# Editing a nanobody against a CGNR zinc finger protein

The target, a zinc finger CGNR domain-containing protein from Actinomycetes (possibly one domain of it): MVTTPDEDVLLALLNTTPMVAGERTDVLADPARALAWLDRQSGAPGRDEDFEFLRATRDCLQQLISEGTGLAALAPALVGVSYRAAVGDNGITWELTLPTTRGVAARAVVAWDALERRSPGRIRPCENTAECSLFLIDHSKGNSARWCSMAGCGNRMKVRRHYERQRAAKCAD

The starting nanobody: QVQLQESGGGLVQAGGSLRLSCAVSGIIFSRAYMYWYRQAPGKQRELVAIIGRFGGTDYADSAKGRFTISRDNTKNTVYLQMDNLKPEDTAVYYCNARRGKSDYWGQGTQVTVSS

Backbone model:
């Protein structure tokens, strides 16, 4: 399945708690940063998003993806969510109708469910747990990606192993 | 402690069917993603099918329309029904369980499809 714009929104939401200088941060905790983040999301979300609710929904999704628990806690994000049937060029289409202040949260939950149904096991946390709090959607044929990116955490683990070898060799003098 | 035990492999004529089973113990099975992989001699191990925790499925192109993955959470078992088998399906088939960051493999079961 090709990723949809809402899958990109889901991943962007999951990745709003990056590690910076060894500390977990929260992009959505600062109002100016939260609005900047929102403006970058596809689908032209309204600027009246309830960011405290969005943060709670993100935390539930992160736990669900990482631990497999907390499914029922997503229910509030689906209040007011519906599909509307319409006639399109290629038959009947189903358009998602979203609540005004919770549209991004709802899009993320619906996208997670669609991914889980059609591409199970593709979304998961980065394996570099000591230094990374990011998530990935695995597009590899073998479903074997380990890190949020090779350019980021993949290279960081490679560089650390090299440094440790050099340090051990120097001490052997 | 974690064990994945495949069964149901064997020799079958082209066009035939086999059903593989993988019994899982030592993890909370209902929280695991379950996979079937296969590896033919001289080739890389390749994904065949996935079944998620809530029953969603996905298949490699080579398996679509012929293979069906399923699971029974009351028996802690995942299955691969293989129909219309072809000689190119000959391989060792491996069961794999993933839960969070944990990754567990069975020993494999041989499937041989004669022409």
């Amino acid at each position: 399945m090709v990723t949809t714009p809402d899958e990109d929104v889901l991943l962007a939401l999951l990745n709003t708690t990056p590690m910076v200088a060894g500390e977990r941060t929260d992009v959505l905790a600062d109002p100016a940063r939260a609005l900047a983040w929102l403006d970058r999301q596809s689908g032209a979300p309204g600027r009246d998003e309830d960011f405290e609710f969005l943060r709670a929904t993100r935390d539930c999704l992160q736990q669900l993806i990482s631990e497999g628990t907390g499914l029922a806690a997503l229910a509030p994000a689906l209040v007011g969510v519906s599909y509307r049937a319409a006639v399109g060029d290629n038959g009947i289409t189903w358009e998602l109708t979203l609540p005004t202040t919770r549209g991004v949260a709802a899009r993320a939950v619906v996208a997670w469910d669609a991914l889980e149904r059609r591409s199970p096991g593709r979304i998961r946390p980065c394996e570099n747990t000591a230094e990374c709090s990011l998530f990935l959607i695995d597009h590899s044929k073998g479903n074997s990606a380990r890190w949020c990116s090779m350019a980021g955490c993949g290279n960081r683990m490679k560089v650390r192993r090299h440094y440790e070898r050099q340090r051990a060799a120097k001490c052997a003098d | 402690q974690v064990q994945l035990q495949e069964s149901g492999g064997g020799l079958v004529q082209a066009g035939g069917s086999l059903r593989l089973s993988c019994a899982v113990s030592g993890i909370i099975f209902s929280r695991a993603y379950m996979y079937w992989y296969r590896q033919a001699p001289g080739k890389q191990r390749e994904l065949v099918a996935i079944i998620g925790r809530f029953g969603g499925t996905d298949y490699a192109d080579s398996a679509k329309g012929r293979f069906t993955i399923s699971r029974d959470n009351t028996k802690n078992t995942v299955y691969l029904q293989m129909d219309n088998l072809k000689p190119e399906d000959t391989a060792v088939y491996y069961c794999n369980a993933r839960r969070g960051k944990s990754d567990y493999w069975g020993q494999g079961t041989q499937v041989t499809v004669s022409s």

The site runs from helical target residues around L64 and L71, across W112 and E116, to a loop containing P120 and G121. It continues along a short strand at R124 and P125 to a loop around G142 and N143. Both chains are numbered sequentially, without an antibody numbering scheme.

Nothing here is measured: all structures and outcomes are computed predictions. Each variant is built on the best design so far, called the reference, and compared with it. An edit carries forward only if its variant becomes the new reference.

## CDR2 beside the target's helices and P120

Per the model, D58->Y moves binding neither up nor down relative to the reference. The binder's D58 only grazes target residues R118 to P120, whereas tyrosine rests against P120, as aromatic rings often do with proline. Binder R99 gains a salt bridge to target E67 and binder G100 a backbone hydrogen bond to target S66, while binder Y35 stops packing against target N143. The added contacts bring no net benefit, and D58 stays.

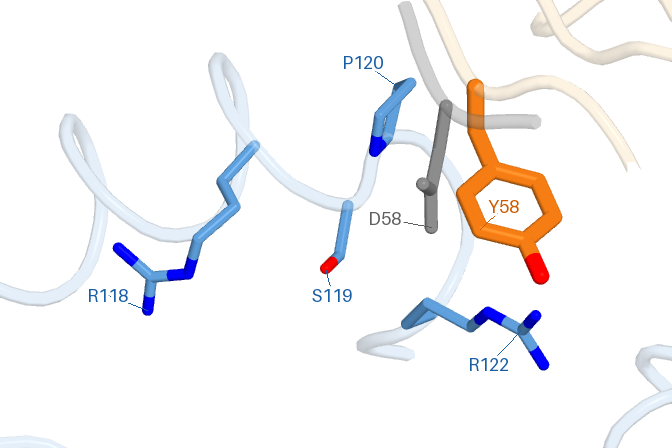
D58->Y near target R118, S119, P120 and R122, with the old side chain in gray, the new one in orange and target residues in blue. Here and below, any dashes link polar atoms that lie close in one sampled model; the discussion ignores those that don't recur across predictions.

The R53->Y variant is predicted to perform worse than the reference. The binder's arginine donates a hydrogen bond to the backbone of target L64, which the tyrosine hardly reaches. Farther off, binder Y35 and Y37 lose contacts with target N143 and G142. A bulky, rigid ring may fit poorly here and disturb how the nanobody sits.

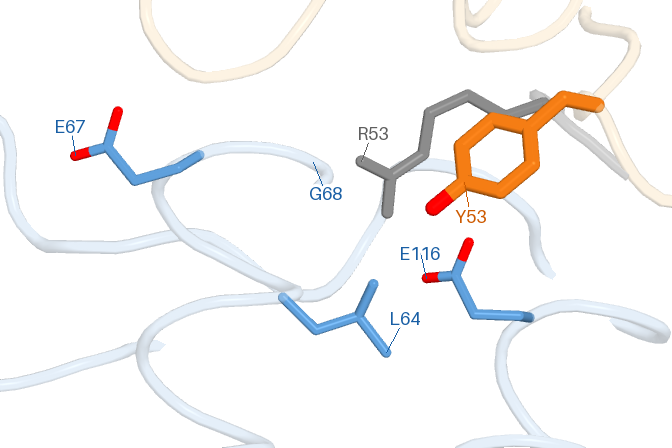
R53->Y with target L64, E67, G68 and E116.

## CDR1 and the target's E116 to G121 stretch

Of the reference and the Y33->W variant, the better predicted binder is the reference. The binder's Y33 hydrogen-bonds to target E116 and lies against E116, P120 and G121. Tryptophan keeps all of this, and CDR3 gains hydrogen bonds to the target backbone at S66 and E67. However, binder Y35 and Y37 lose their hold on target N143 and G142. The larger ring may preserve its own contacts at the expense of those elsewhere.

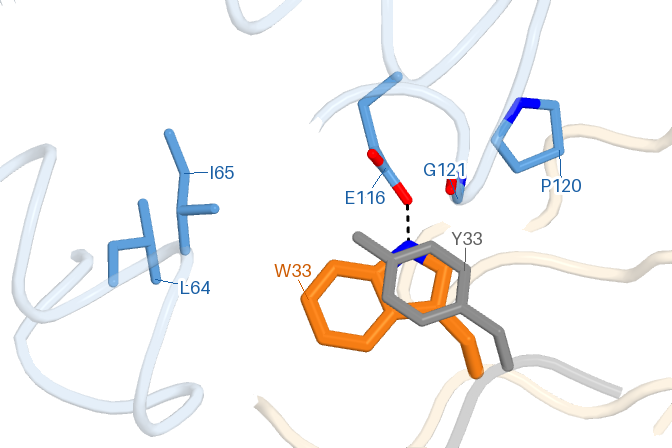
Y33->W with target L64, I65, E116, P120 and G121.

With Y33->L, modelled binding moves downward from the reference. Leucine has no hydrogen-bond donor for target E116 and no flat face to lay over P120 and G121, and it only brushes these residues. Binder L47 picks up packing against target N143, but the contacts of binder Y35 and Y37 with that loop disappear. Hydrophobicity alone seems insufficient at position 33.

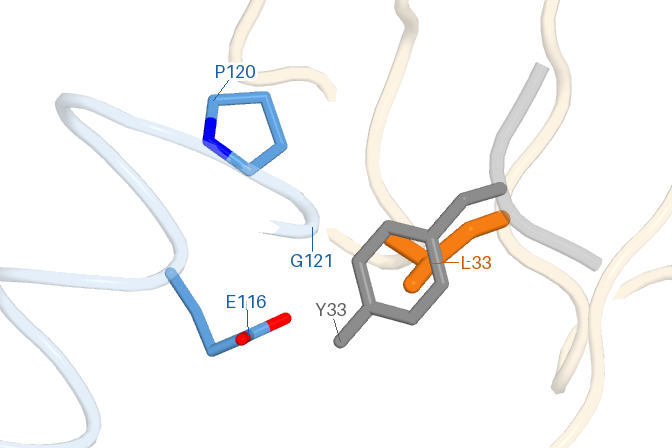
Y33->L with target E116, P120 and G121.

## CDR3 beside the target's R124

The D103->R variant is predicted to outperform the reference and becomes the new one. The binder's aspartate has no lasting contact with the target, and the arginine lands near target R124, a pairing of like charges that would normally be unfavorable. The gains appear elsewhere: binder R98 packs against target R124, binder L47 against target G142, and binder R53 hydrogen-bonds to the backbone of target I65. Meanwhile, binder Y35 and R98 lose hydrogen bonds to target N143.

The new residue's own contacts do not explain the improvement. Target E127 is nearby and might favor a positive charge over a negative one, although this variant shows no salt bridge between them.

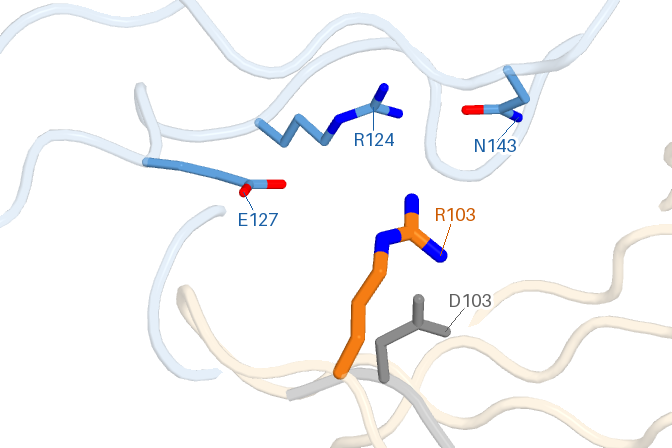
D103->R with target R124, E127 and N143.

## Across the face of the nanobody

Between the reference and Y35->F/G52->I, the better predicted binder is the reference, by a wide margin. The model cannot place this variant on the target with confidence, so its contacts cannot be read. In the reference, both binder residues touch the target only lightly, Y35 near G121, R124 and N143, and G52 near E116 and P120. A branched side chain may not fit where glycine sits, or the tyrosine hydroxyl may matter, but the paired edits cannot be separated.

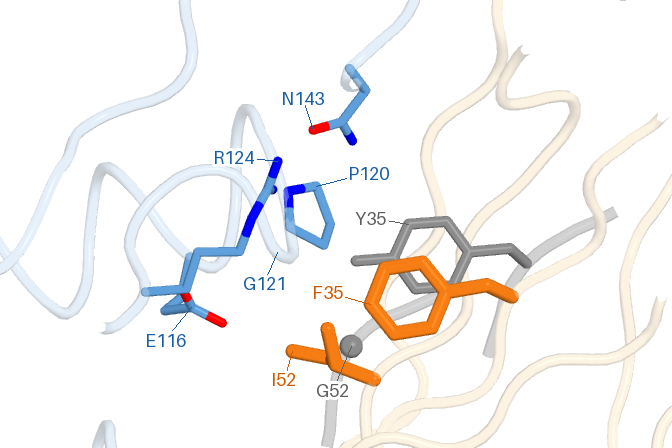
Y35->F/G52->I with target E116, P120, G121, R124 and N143.

R31->K leaves computed binding about level with the reference. Both side chains at this CDR1 position are long and positive, and both lean on target T69. The contact apparently does not need arginine's guanidinium group, and R31 stays.

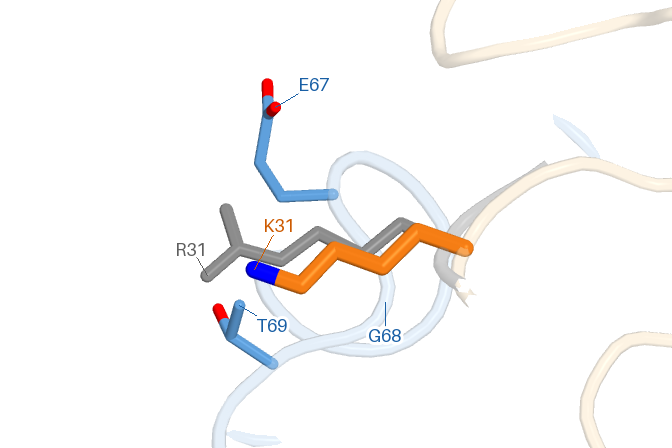
R31->K with target E67, G68 and T69.

The Y33->H variant is expected to bind less well than the reference. Histidine keeps the hydrogen bond to target E116 and the packing on P120 and G121, and adds a hydrogen bond to the G121 backbone, but it no longer packs against E116. Elsewhere, binder R103 forms a salt bridge with target E127, and CDR3 gains hydrogen bonds to the target backbone at N143 and S144. The contacts that binder L47, R53 and R98 gained with D103->R are lost. The smaller ring may fill the space less well, even with its polar partner satisfied.

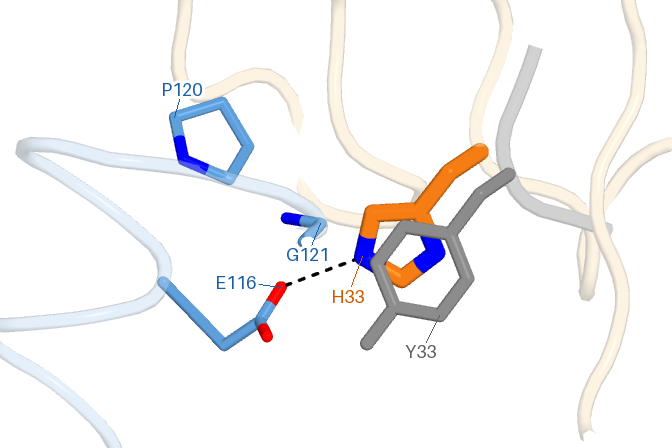
Y33->H with target E116, P120 and G121.

Of the reference and I51->L/R103->P, the model favors the reference as the binder. In CDR2, I51 just reaches target P120, and leucine loses that touch. In CDR3, proline removes the positive charge near target R124 and makes no persistent contact. Binder F54 adds packing against target E116. Losing the arginine is a plausible cost, given the D103->R result, but proline's backbone constraint or the edit at 51 could also be responsible.

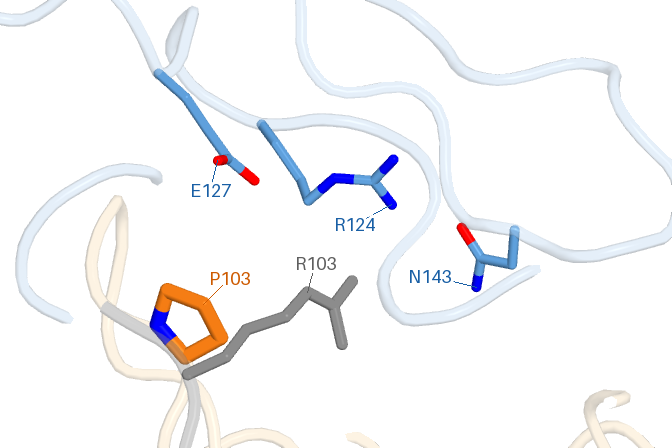
R103->P with target R124, E127 and N143.

After Y33->T, predicted binding falls below the reference. Threonine has a hydroxyl like tyrosine, but on a side chain apparently too short to reach target E116, and only a faint contact with G121 remains. Binder R53 also lets go of target I65 and G68, while binder R99 gains a hydrogen bond to the backbone of target E67. A donor seems useful here only if the side chain can deliver it.

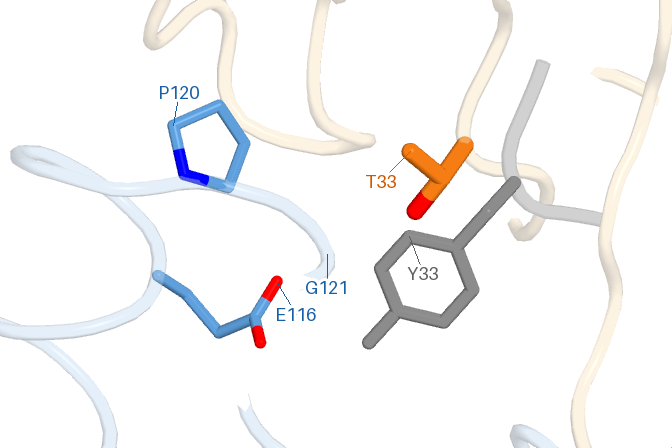
Y33->T with target E116, P120 and G121.

In the model, Y35->V/D58->S performs worse than the reference. Valine withdraws from the light contacts that binder Y35 makes with target G121, R124 and N143, while serine settles against target P120. Binder R53 gains a salt bridge to target E116, and binder R98 trades packing on target R124 for hydrogen bonds to N143. Since position 58 tolerates tyrosine, the lost ring at 35 is the likelier cause, though neither edit is tested alone.

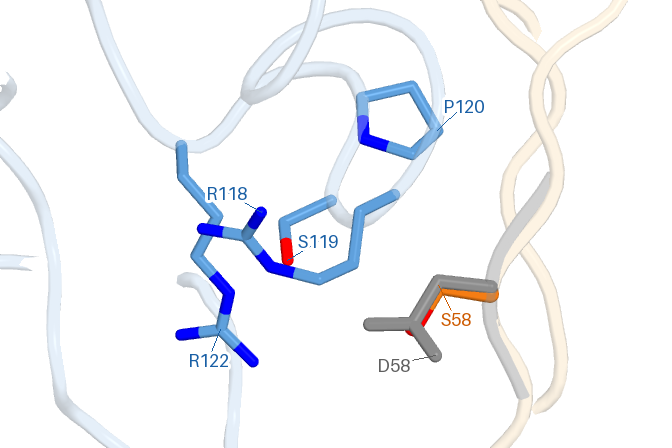
D58->S with target R118, S119, P120 and R122.

## CDR3 along the target's strand, and the edge of CDR2

Of the reference and T57->V/R98->I, neither is the better predicted binder, so both edits are set aside. Valine at binder position 57 skims target R117, R118 and P120 just as threonine does. Isoleucine at 98 keeps the packing against target R124 while removing a nearby like charge, and binder Y35 regains its hydrogen bond to target N143. Unless the edits offset each other, position 98 may contribute mainly through its nonpolar bulk.

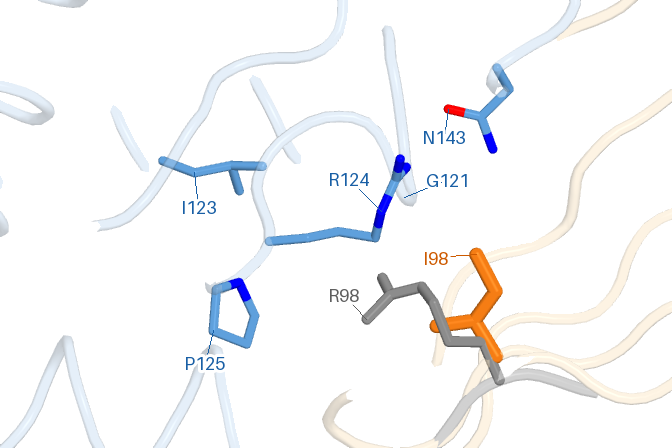
R98->I with target G121, I123, R124, P125 and N143.

With K101->V, modelled binding moves upward, and this variant becomes the reference. The binder's lysine packs against target P125 and T129. Valine keeps those contacts and also packs against E127, with no changes noted elsewhere. Although E127 is acidic, the lysine makes no salt bridge to it. A compact, branched side chain probably suits the proline ring and neighboring carbon atoms better, and it has less flexibility to lose on binding.

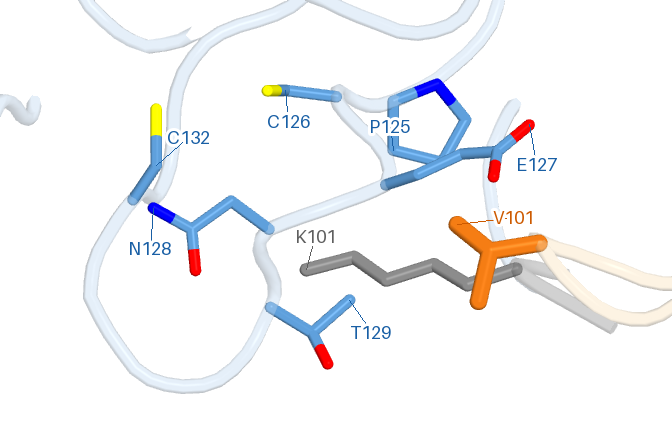
K101->V with target P125, C126, E127, N128, T129 and C132.

The T57->K variant performs on par with the reference in the prediction. Lysine, like threonine, stays at the fringe of target R117, R118 and P120. Even a positive charge near these arginines has no clear cost, which suggests that the side chain points mostly into solvent. T57 is retained.

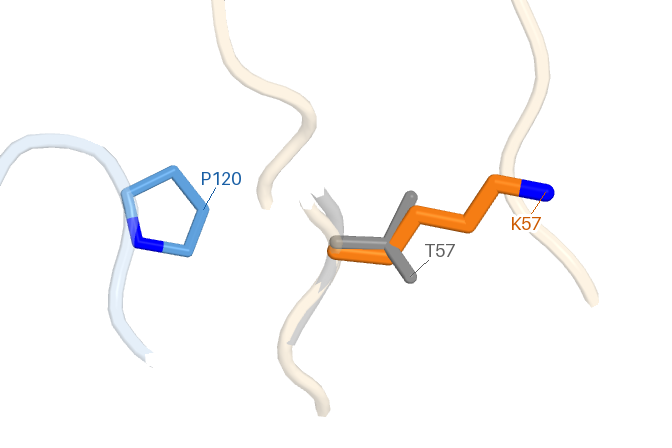
T57->K with target P120.

Of the reference and I50->V/R53->L, the better predicted binder is the variant, which takes over as the reference. At binder position 50, valine keeps isoleucine's packing on target P120 but no longer reaches N143. At 53, arginine's hydrogen bonds to the backbone of target L64 and I65 disappear, and leucine only grazes G68 and E116. Binder R99 also loses a salt bridge to target E67.

These losses do not explain the gain, and neither edit can be credited alone. Smaller side chains may let the surfaces settle together more comfortably. The result also suggests that the earlier cost of R53->Y owes more to the ring than to the missing hydrogen bond.

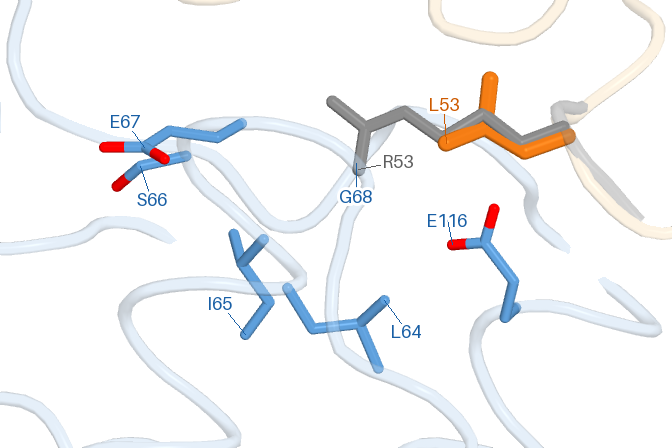
R53->L with target L64, I65, S66, E67, G68 and E116.

## The aromatic residues of CDR1 and CDR2

Per the model, Y35->N/F54->R moves binding sharply downward from the reference, and the nanobody adopts a different pose. In the reference, binder F54 sits against a hydrophobic patch formed by target L64, L71 and W112, while binder Y35 packs against target N143. Asparagine at 35 holds no stable contact. Arginine at 54 ends up against target S66, P125, T129 and S133, with hydrogen bonds involving E67 and the backbone of C126, C132 and L134.

A charged group is a poor match for the hydrophobic patch, which could explain the move, though the loss of Y35 may contribute. The new contacts belong to a different binding mode and do not make up for the old ones.

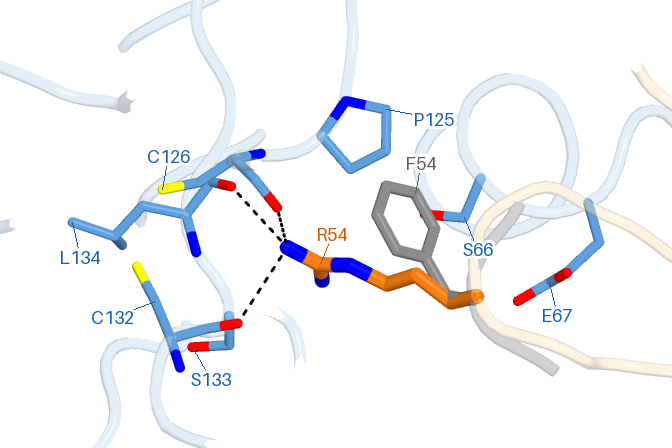
F54->R with the old binder laid onto the new pose, showing target S66, E67, P125, C126, C132, S133 and L134.

The Y33->Q variant is predicted to perform worse than the reference. Glutamine can donate hydrogen bonds, yet it makes none to target E116 and packs only against G121. Binder R31 gains packing on target G68, and binder Y35 and R98 gain hydrogen bonds to the target backbone, while R98 leaves target R124. A flexible amide apparently cannot replace a ring that both covers the surface and holds its donor in place.

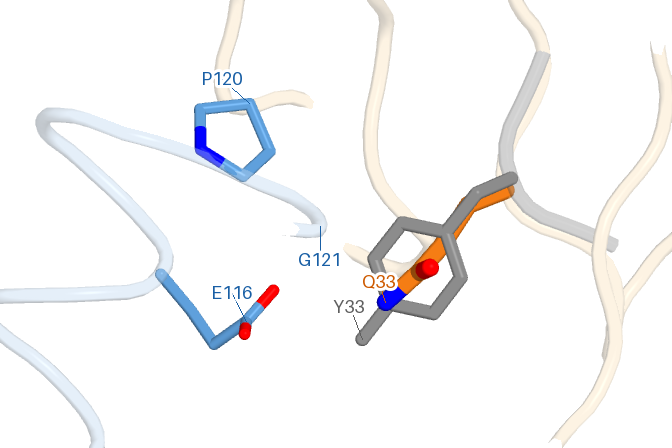
Y33->Q with target E116, P120 and G121.

## What this target wants from a binder

The best design carries I50->V/R53->L/K101->V/D103->R. It is predicted to bind far better than the starting nanobody, with a confidently modelled interface.

Its sequence: QVQLQESGGGLVQAGGSLRLSCAVSGIIFSRAYMYWYRQAPGKQRELVAVIGLFGGTDYADSAKGRFTISRDNTKNTVYLQMDNLKPEDTAVYYCNARRGVSRYWGQGTQVTVSS

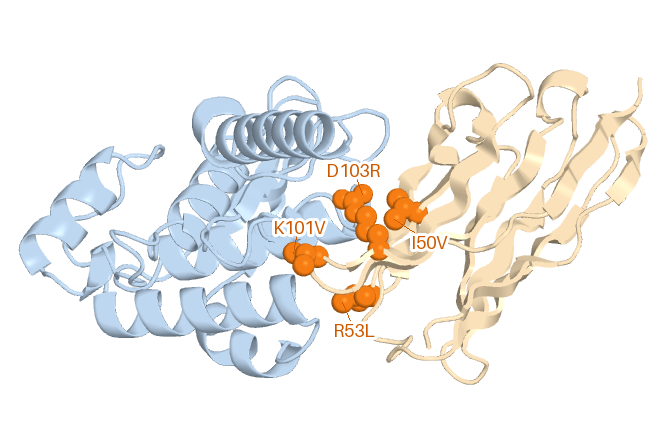
The whole final complex, with the target in pale blue, the binder in pale orange and the side chains that differ from the start as orange spheres.

Above all, the predictions favor tyrosine at binder position 33, where it covers target P120 and G121 while both packing against and hydrogen-bonding to E116. Larger, smaller, aliphatic and polar replacements all fare worse. They also favor keeping F54 on the hydrophobic patch of target L64, L71 and W112, and Y35 beside target N143, although these positions are changed only in paired edits. Framework Y37 and L47, never edited, contact target G142.

In CDR3, the predictions favor a compact hydrophobic residue at 101, against target P125, E127 and T129, and arginine at 103. In the final model, that arginine forms a salt bridge with target E127 and a hydrogen bond to the N143 backbone, despite lying near R124. Position 98 packs against target R124 as either arginine or isoleucine. In CDR2, valine at 50 and leucine at 53 are favored as a pair, while positions 57 and 58, like 31 in CDR1, tolerate some change without benefit.

The model disfavors tyrosine at 53 and the I51->L/R103->P pair, and its largest penalties come when Y35 is replaced together with added bulk at 52 or a charge at 54. Extra hydrogen bonds and salt bridges often appear in variants predicted to bind worse, so a snug fit that preserves the aromatic contacts looks like the better guide for this target.